Engineer: The target is the sex pilus assembly protein TraF from Burkholderia: MGGLVIAANVASAQLVAGASRQSAQNPAYYSGKNDGWFFYNDPKPKPPPPVVEAPPPGSAPPAPSEAAPKPKMFSVEWLRASMPKLLDNAIDNPTEENVSAYLWSQRMMLDMTDDFKSTAEKVVASDPYLNESVRVPSATFAKRDMLFAISRAKSQIVADLAKSSGLWFFFDSQCAFCKTQYSTLQRIEKNAGFTVKNISLDGAGLPGMSGFVTDKNRQVFKSFGLLVTPAVVMAVPPNRFLVVAQGAMAESDLVDKIVIAAADQQLIPKELTDLVNLEQRGILTQQDFEELRAINGDADDPKVLVKMMRNAVQGRLQ

The starting design is a 64-residue minibinder: MSRREREQAEILAELKALIQEADDTGNVRPAEAWLAENGHKFETPETWDVYVDWAFRQIARRAR

Predicted structure:
């Protein structure tokens, strides 16, 4: 197992877990067992459709917007279809009339965009989920509540991990940054309840350290692919080892690294992972996208569409 | 001894016995299976020290 460390770089535990999980992940994707796919190369063919073939064969569905309705004059669709031709006419034959037709069409498109922008600003200002000022706010109460919830979720995650995981601290007694990291780890051990195992690469301890084991010839250090001290590895019985950090870092950064490593290995509930990630992302998550896509419906009504998307978020932000 | 302390003492004793058997036979599977099922129950530093020491020895041996 020499050199095998966690999945990010090396690690026999990662290798074993990765192989198994990769295979398991495919079955969830195969909801197509119910033939949700539409390349039905061989399905029982229906009787040939009637004369739908009057249009060019082989490109039938939907009927090629058969005689697509002429776009309403001065609509966005009309302008997109017409402006290139108006421009060409104005260049080829630059009469005042032809040039004016193009310039007025351009003005109209710009003004229609302004109306959209004004309405979008009002919609965003009035919707607490679209308005970043309210969701991730300058307004003190909503921002404070969200950051408090994220902080509580991180604390809960770390406390739960501490019940099932330990931290290995690799250090060298002559390493100045190791002393600082040791102090940080002592606070995490006290506050979260992690058991921290001190592993000396040179056979000596740090000031105030009550005990350590020696990694002779840096064997374990190298087997995890570690390159610098201080280093922190999270040990998850029976045989998972996750490189959390290399180099010294502040307590909050180290906690974030612990949470990230655990989330990557699916050691924490997805709901807590999603909550912690809200600070860094939009309001909809990958799970929300999957749930929304699973809804079978043809809702074209804007109010219904908005309600569906808003409902996906509301339960997670209570 | 409280009920909780008794349970943790039993966990420690079982872990030590499984480690001793693994060291004696070279077969680590019983200890690994037990750890996968019971490792979340560890509440005392002594149990963690016993596990970590054993895990460290296994990794160091594989790294040779």
């Amino acid at each position: 197992m020499g050199g095998l460390v966690i999945a990010a770089n090396v690690a026999s535990a990662q290798l074993v877990a990765g192989a198994s999980r990769q295979s398991a992940q495919n079955p969830a994707y195969y909801s197509g067992k119910n033939d949700g796919w539409f390349f039905y190369n061989d399905p029982k063919p229906k009787p040939p459709p009637p004369v739908v073939e009057a249009p060019p064969p082989g490109s039938a569905p939907p009927a090629p917007s058969e005689a697509a309705p002429k776009p309403k004059m001065f609509s966005v669709e009309w302008l997109r279809a017409s402006m290139p031709k108006l421009l060409d006419n104005a260049i080829d034959n630059p009469t005042e009339e032809n040039v004016s037709a193009y310039l007025w069409s351009q003005r109209m498109m710009l003004d229609m965009t302004d109306d959209f922008k004004s309405t979008a600003e009002k919609v965003v200002a009035s919707d607490p989920y679209l308005n970043e000022s309210v969701r991730v706010p300058s307004a003190t109460f909503a921002k404070r509540d969200m950051l408090f919830a994220i902080s509580r979720a991180k604390s809960q995650i770390v406390a739960d991990l501490a019940k099932s995981s330990g931290l290995w601290f690799f250090f060298d007694s002559q390493c100045a940054f190791c002393k600082t990291q040791y102090s940080t780890l002592q606070r995490i051990e006290k506050n979260a309840g992690f058991t921290v195992k001190n592993i000396s690469l040179d056979g000596a301890g740090l000031p105030g350290m009550s005990g350590f084991v020696t990694d002779k010839n840096r064997q374990v250090f190298k087997s995890f692919g570690l390159l610098v001290t201080p280093a922190v590895v999270m040990a998850v019985p029976p045989n998972r080892f996750l490189v959390v950090a290399q180099g010294a870092m502040a307590e909050s950064d180290l906690v974030d690294k612990i949470v990230i490593a655990a989330a990557d290995q699916q050691l924490i509930p997805k709901e807590l992972t999603d909550l912690v990630n809200l600070e860094q992302r939009g309001i909809l998550t990958q799970q929300d996208f999957e749930e929304l896509r699973a809804i079978n419906g043809d809702a074209d009504d804007p109010k219904v569409l908005v309600k569906m998307m808003r409902n996906a978020v509301q339960g997670r932000l209570q | 001894m409280s009920r909780r302390e008794r349970e943790q003492a039993e966990i420690l004793a079982e872990l030590k016995a499984l480690i001793q058997e693994a060291d004696d036979t070279g077969n680590v599977r019983p200890a690994e299976a037990w750890l996968a099922e019971n490792g979340h129950k560890f509440e005392t530093p002594e149990t963690w020290d016993v596990y970590v020491d054993w895990a460290f020895r296994q990794i160091a041996r594989r790294a040779r």

Where does it sit?

Analyst: All structures and effects here come from computation, not experiment. The binder's third helix lies across a hydrophobic patch formed by target W168, I199, V220, F224 and F241, with target K197 at its edge. The second helix rests against the target loop carrying P237 and P238.

Engineer: Taking that as the working design, what does Y51K+R62M do?

Analyst: Both are in helix 3, where Y51 lies against target P237 and hydrogen-bonds to the backbone of P238, while R62 has no lasting target contact. The mutant is expected to reduce affinity sharply, and it has no reliable bound pose. Losing the tyrosine's ring and hydrogen bond is a plausible cause, though the mutations are not separated.

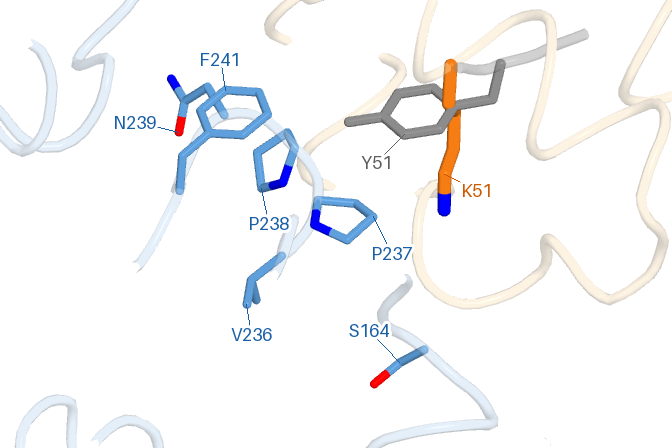
Y51K near target P237, P238 and F241, with the old side chain gray, the new one orange and target residues blue. Throughout, dashed lines are the polar contacts of just the one model drawn; some don't hold up in repeat predictions, and the text doesn't count them.

Engineer: What about A60E?

Analyst: Binder A60, in helix 3, only grazes target Q219 and V220. Predicted affinity is essentially unchanged, so the alanine stays. The glutamate comes near the like charge of target D215, but probably has enough freedom at this edge to make that tolerable.

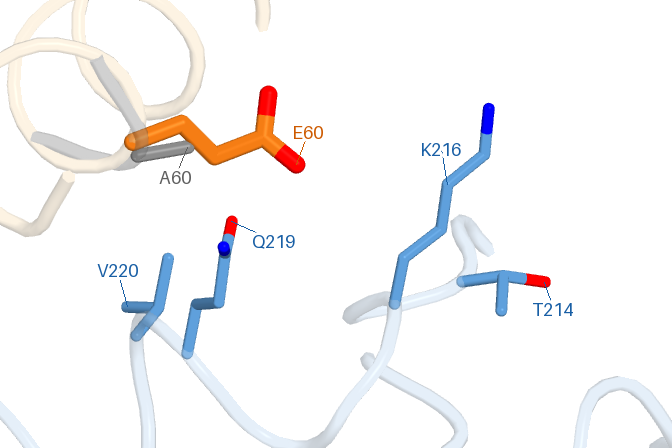
A60E beside target T214, K216, Q219 and V220.

Engineer: And Y51M+I59Y+R62M?

Analyst: Binder Y51 holds the target's proline loop, I59 nestles among target W168, V220, F224 and F241, and R62 has no regular partner. The predicted effect is strongly negative, and the binder cannot be placed with confidence. Methionine cannot reproduce the tyrosine's hydrogen bond, and a tyrosine at 59 may crowd the patch, but no single mutation can be blamed.

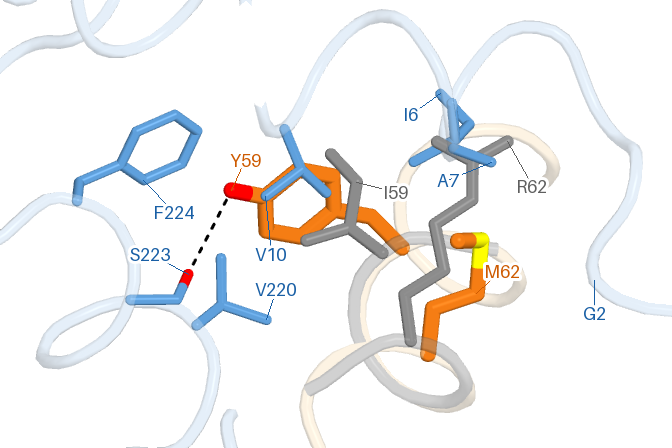
I59Y+R62M with nearby target residues including V220, S223 and F224.

Engineer: How does E32S+A63S fare?

Analyst: E32 in helix 2 leans on target P238, and A63 in helix 3 touches target Q219. This pair is expected to reduce affinity. No dependable pose emerges. Serine offers little nonpolar surface and favors helices less than either original residue, which could matter at either position.

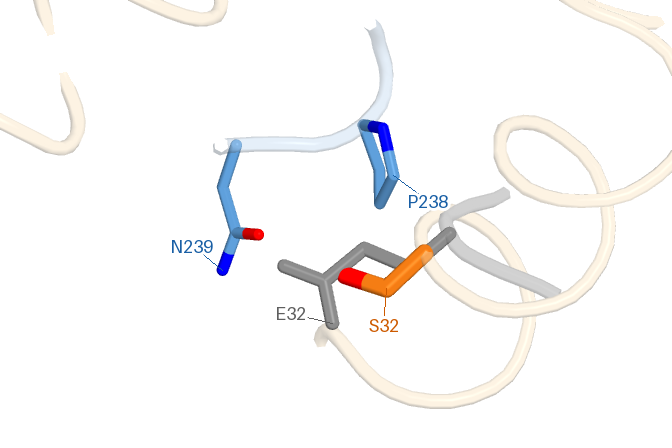
E32S beside target P238 and N239.

Engineer: What happens with R61K?

Analyst: R61 sits in helix 3 without a persistent target contact. The predicted effect is neutral, and the mutation is not kept. The lysine also stays clear of the target, which may be why the swap matters so little. Elsewhere, binder Y51 gains packing against target P238 and binder D53 forms a salt bridge with target K197, without evident benefit.

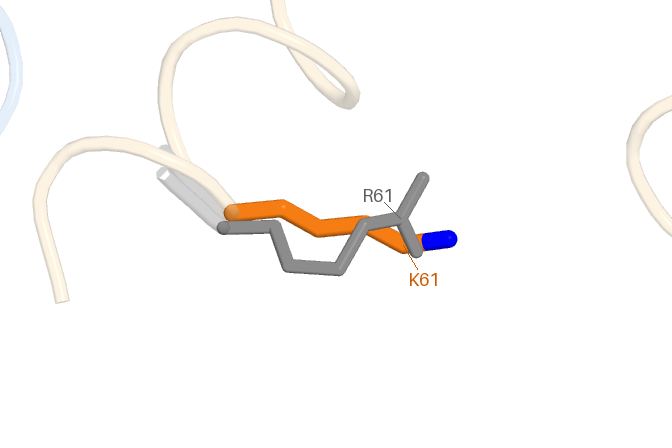
R61K, with no target residue close enough to be drawn.

Engineer: And L35V?

Analyst: From helix 2, L35 covers target P237 and P238. Here the predicted effect is negative, and the binder's placement becomes uncertain. Valine is still hydrophobic, but it is shorter and branches next to the backbone, so it may fail to reach the proline rings or may unsettle the helix.

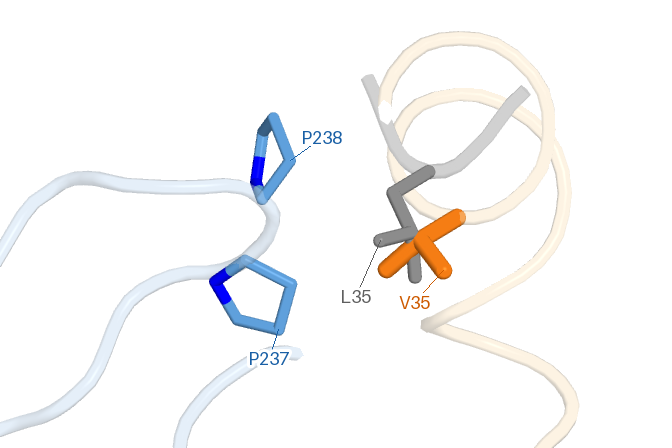
L35V beside target P237 and P238.

Engineer: What does D49T do?

Analyst: D49, in helix 3, forms a salt bridge with target K197. Threonine is expected to reduce affinity. There is no trustworthy pose to inspect, but a neutral side chain cannot preserve the charge pair, and that loss probably contributes.

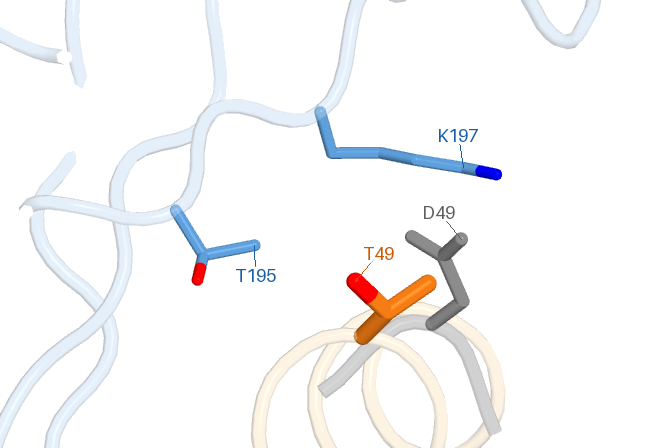
D49T beside target T195 and K197.

Engineer: What about I19V+F42M?

Analyst: I19 in helix 1 has no stable contact with the target, and F42, in a binder loop, just brushes target K163. Together the mutations are expected to enhance affinity, and this becomes the working design. V19 remains off the interface, M42 lightly touches target P237, and binder Y51 adds packing against target P238. These small changes do not clearly explain the gain. The binder's helices may settle differently, but neither mutation can take the credit alone.

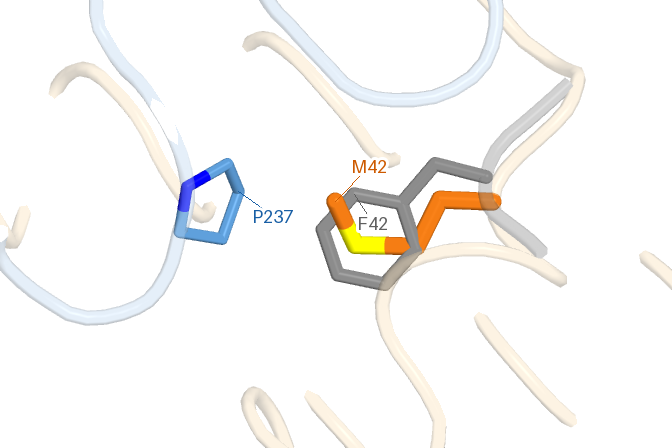
F42M near target P237.

Engineer: How does A60K compare with that?

Analyst: The binder's alanine makes only glancing contact with target Q219 and V220. The predicted effect is positive, so K60 joins the working design. The lysine now lies against both residues, presumably using its long hydrocarbon stem. Its charge may also suit the neighborhood of target D215 better than glutamate's does, although no salt bridge appears.

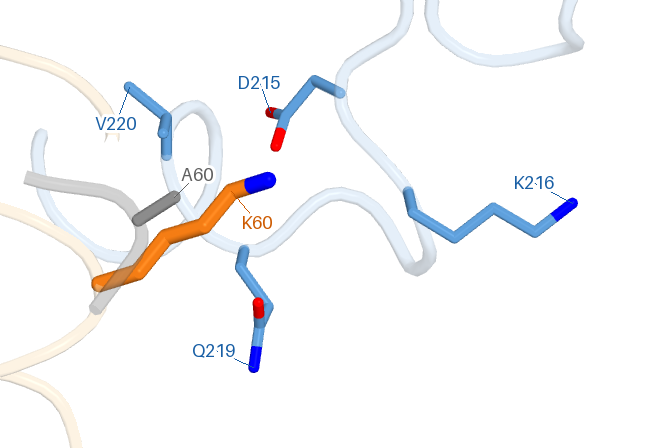
A60K beside target D215, K216, Q219 and V220.

Engineer: And W48P+R62W?

Analyst: W48, early in helix 3, spreads across target S165, G166, T195 and P237, while binder R62 still lacks a steady partner. A large loss of affinity is predicted, with no reliable pose. Proline removes the broad indole surface and can distort a helix, making W48P the likelier cause, though R62W may contribute.

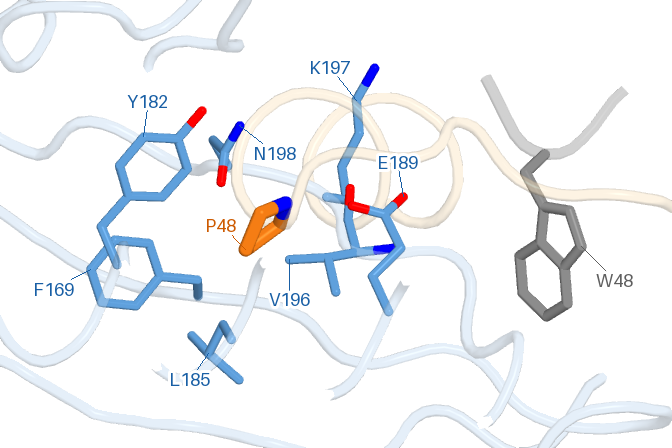
W48P, with the mutant laid onto the earlier design's pose and target residues including F169, V196, K197 and N198 drawn.

Engineer: What comes of L35G+W48S?

Analyst: Binder L35 rests on target P237 and P238, and binder W48 meets P237 as well as S165, G166 and T195. The mutant is expected to reduce affinity greatly. Its position on the target is unresolved. Both mutations strip large nonpolar side chains from around the same proline, and glycine may also loosen helix 2, but their shares of the loss are unknown.

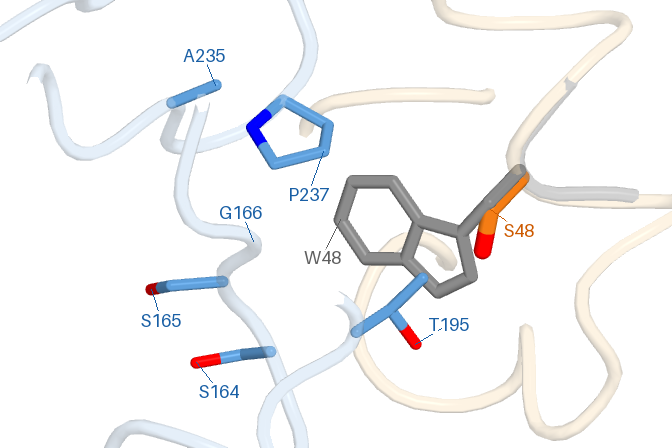
W48S, with the mutant laid onto the earlier design's pose, near target S165, G166, T195 and P237.

Engineer: What about A55V?

Analyst: A55, in the middle of helix 3, touches target W168. Valine is expected to enhance affinity and is carried forward. It keeps that contact and reaches target F241, probably filling the space beside these aromatic rings more fully. Its neighbors adjust: binder Y51 gains contact with W168, binder F56 and I59 lose it, and I59 also leaves F241. The fit of the whole patch seems to matter more than any one of those contacts.

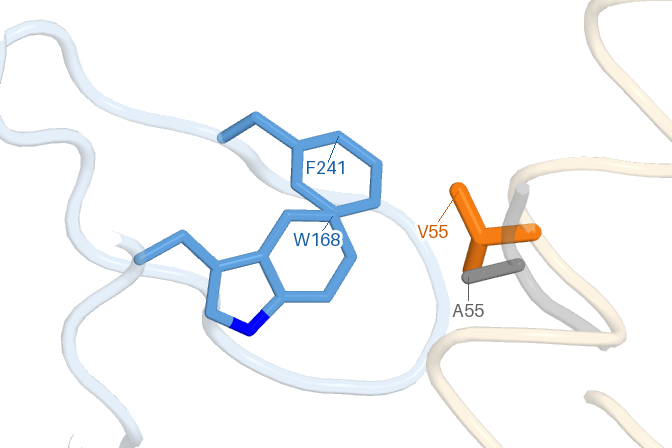
A55V beside target W168 and F241.

Engineer: And D49E?

Analyst: Binder D49 still pairs with target K197. The predicted effect is negative, and large, so aspartate stays. The glutamate makes the same salt bridge, so the contacts do not explain the result. Its extra methylene might force a less favorable geometry. Taken with D49T, this suggests that both charge and length matter here.

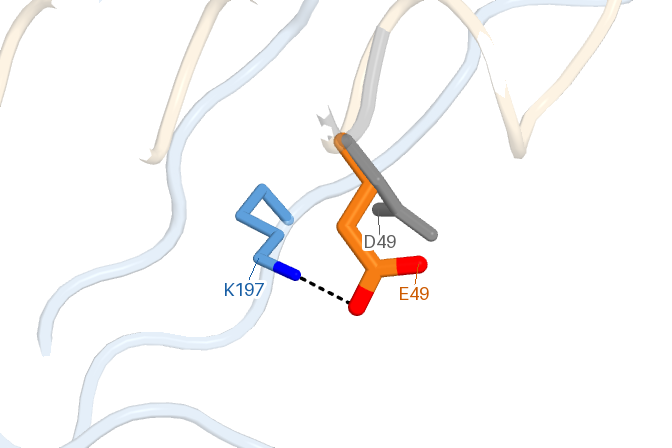
D49E beside target K197, with the old binder laid onto the new pose.

Engineer: How does G39A+K60E+A63L fare?

Analyst: G39 in helix 2 skims target K163, and in the current working design K60 and A63 each only graze target Q219. The combination has a positive predicted effect and becomes the working design. A39 tucks against target S164 and P237, while binder H40 loses its contact with S164. L63 settles onto target Q219, which E60 scarcely reaches. Added nonpolar surface at 39 and 63 could explain the gain, as could a steadier helix without glycine, but none of the mutations is isolated here. The lysine's packing has already faded, which may make it cheap to replace.

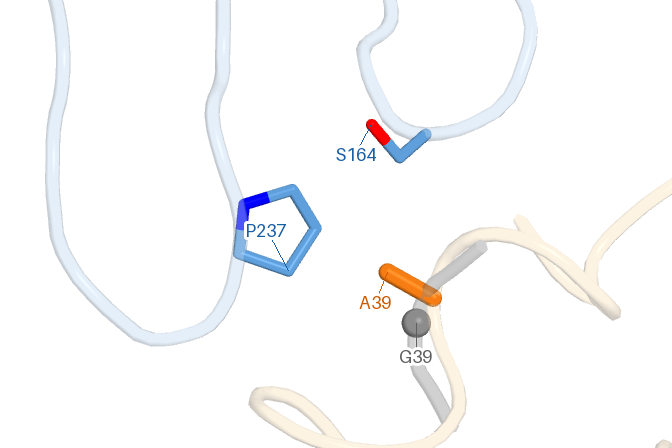
G39A beside target S164 and P237.

Engineer: What does I59V do?

Analyst: Binder I59 now sits against target V220 and F224. Affinity is expected to stay about level, and isoleucine is retained. Valine keeps V220 and trades F224 for target Q219, suggesting that a slightly smaller aliphatic side chain serves about as well.

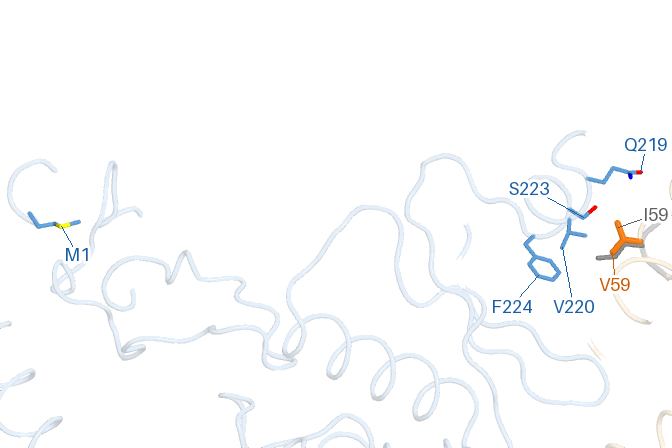
I59V among target M1, Q219, V220, S223 and F224.

Engineer: Which design comes out best overall?

Analyst: The one carrying I19V+G39A+F42M+A55V+A60E+A63L relative to the start. Its interface is modelled with confidence, and it is expected to bind far better than the starting design.

Its sequence is: MSRREREQAEILAELKALVQEADDTGNVRPAEAWLAENAHKMETPETWDVYVDWVFRQIERRLR

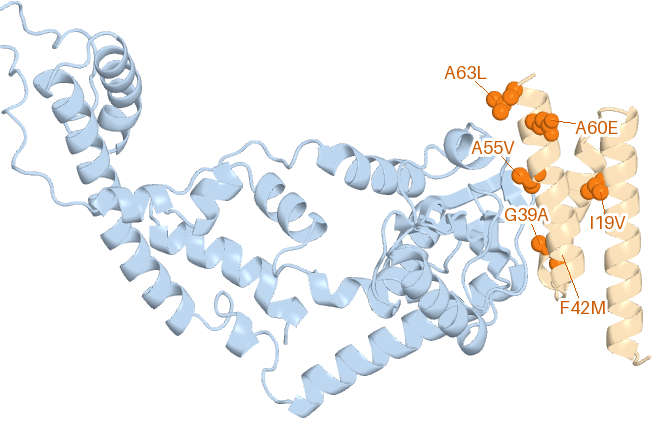
The final complex, with the target pale blue, the binder pale orange and side chains that differ from the start as orange spheres.

Engineer: So what does this target want from a binder?

Analyst: The predictions favor a closely fitted hydrophobic face on helix 3. Binder V52 and V55 cover target W168, and valine is preferred to alanine at 55, where it also reaches target F241. Binder F56 lies over target I199, V213, D215 and V220, while either isoleucine or valine at 59 serves against V220.

Around target P237 and P238, they favor binder L35, W48 and Y51: a long aliphatic side chain and broad aromatic rings, with the tyrosine hydrogen-bonding to the P238 backbone. The evidence for the aromatics comes only from combined mutations. Opposite target K197, the preference at binder position 49 is specifically for aspartate.

At the edges, binder A39 against target S164 and P237, and L63 against target Q219, belong to a favorable combination, while position 60 tolerates either charge. The predictions argue against shortening L35, replacing D49 even with glutamate, putting serines at both 32 and 63, and combinations that remove the rings of W48 or Y51.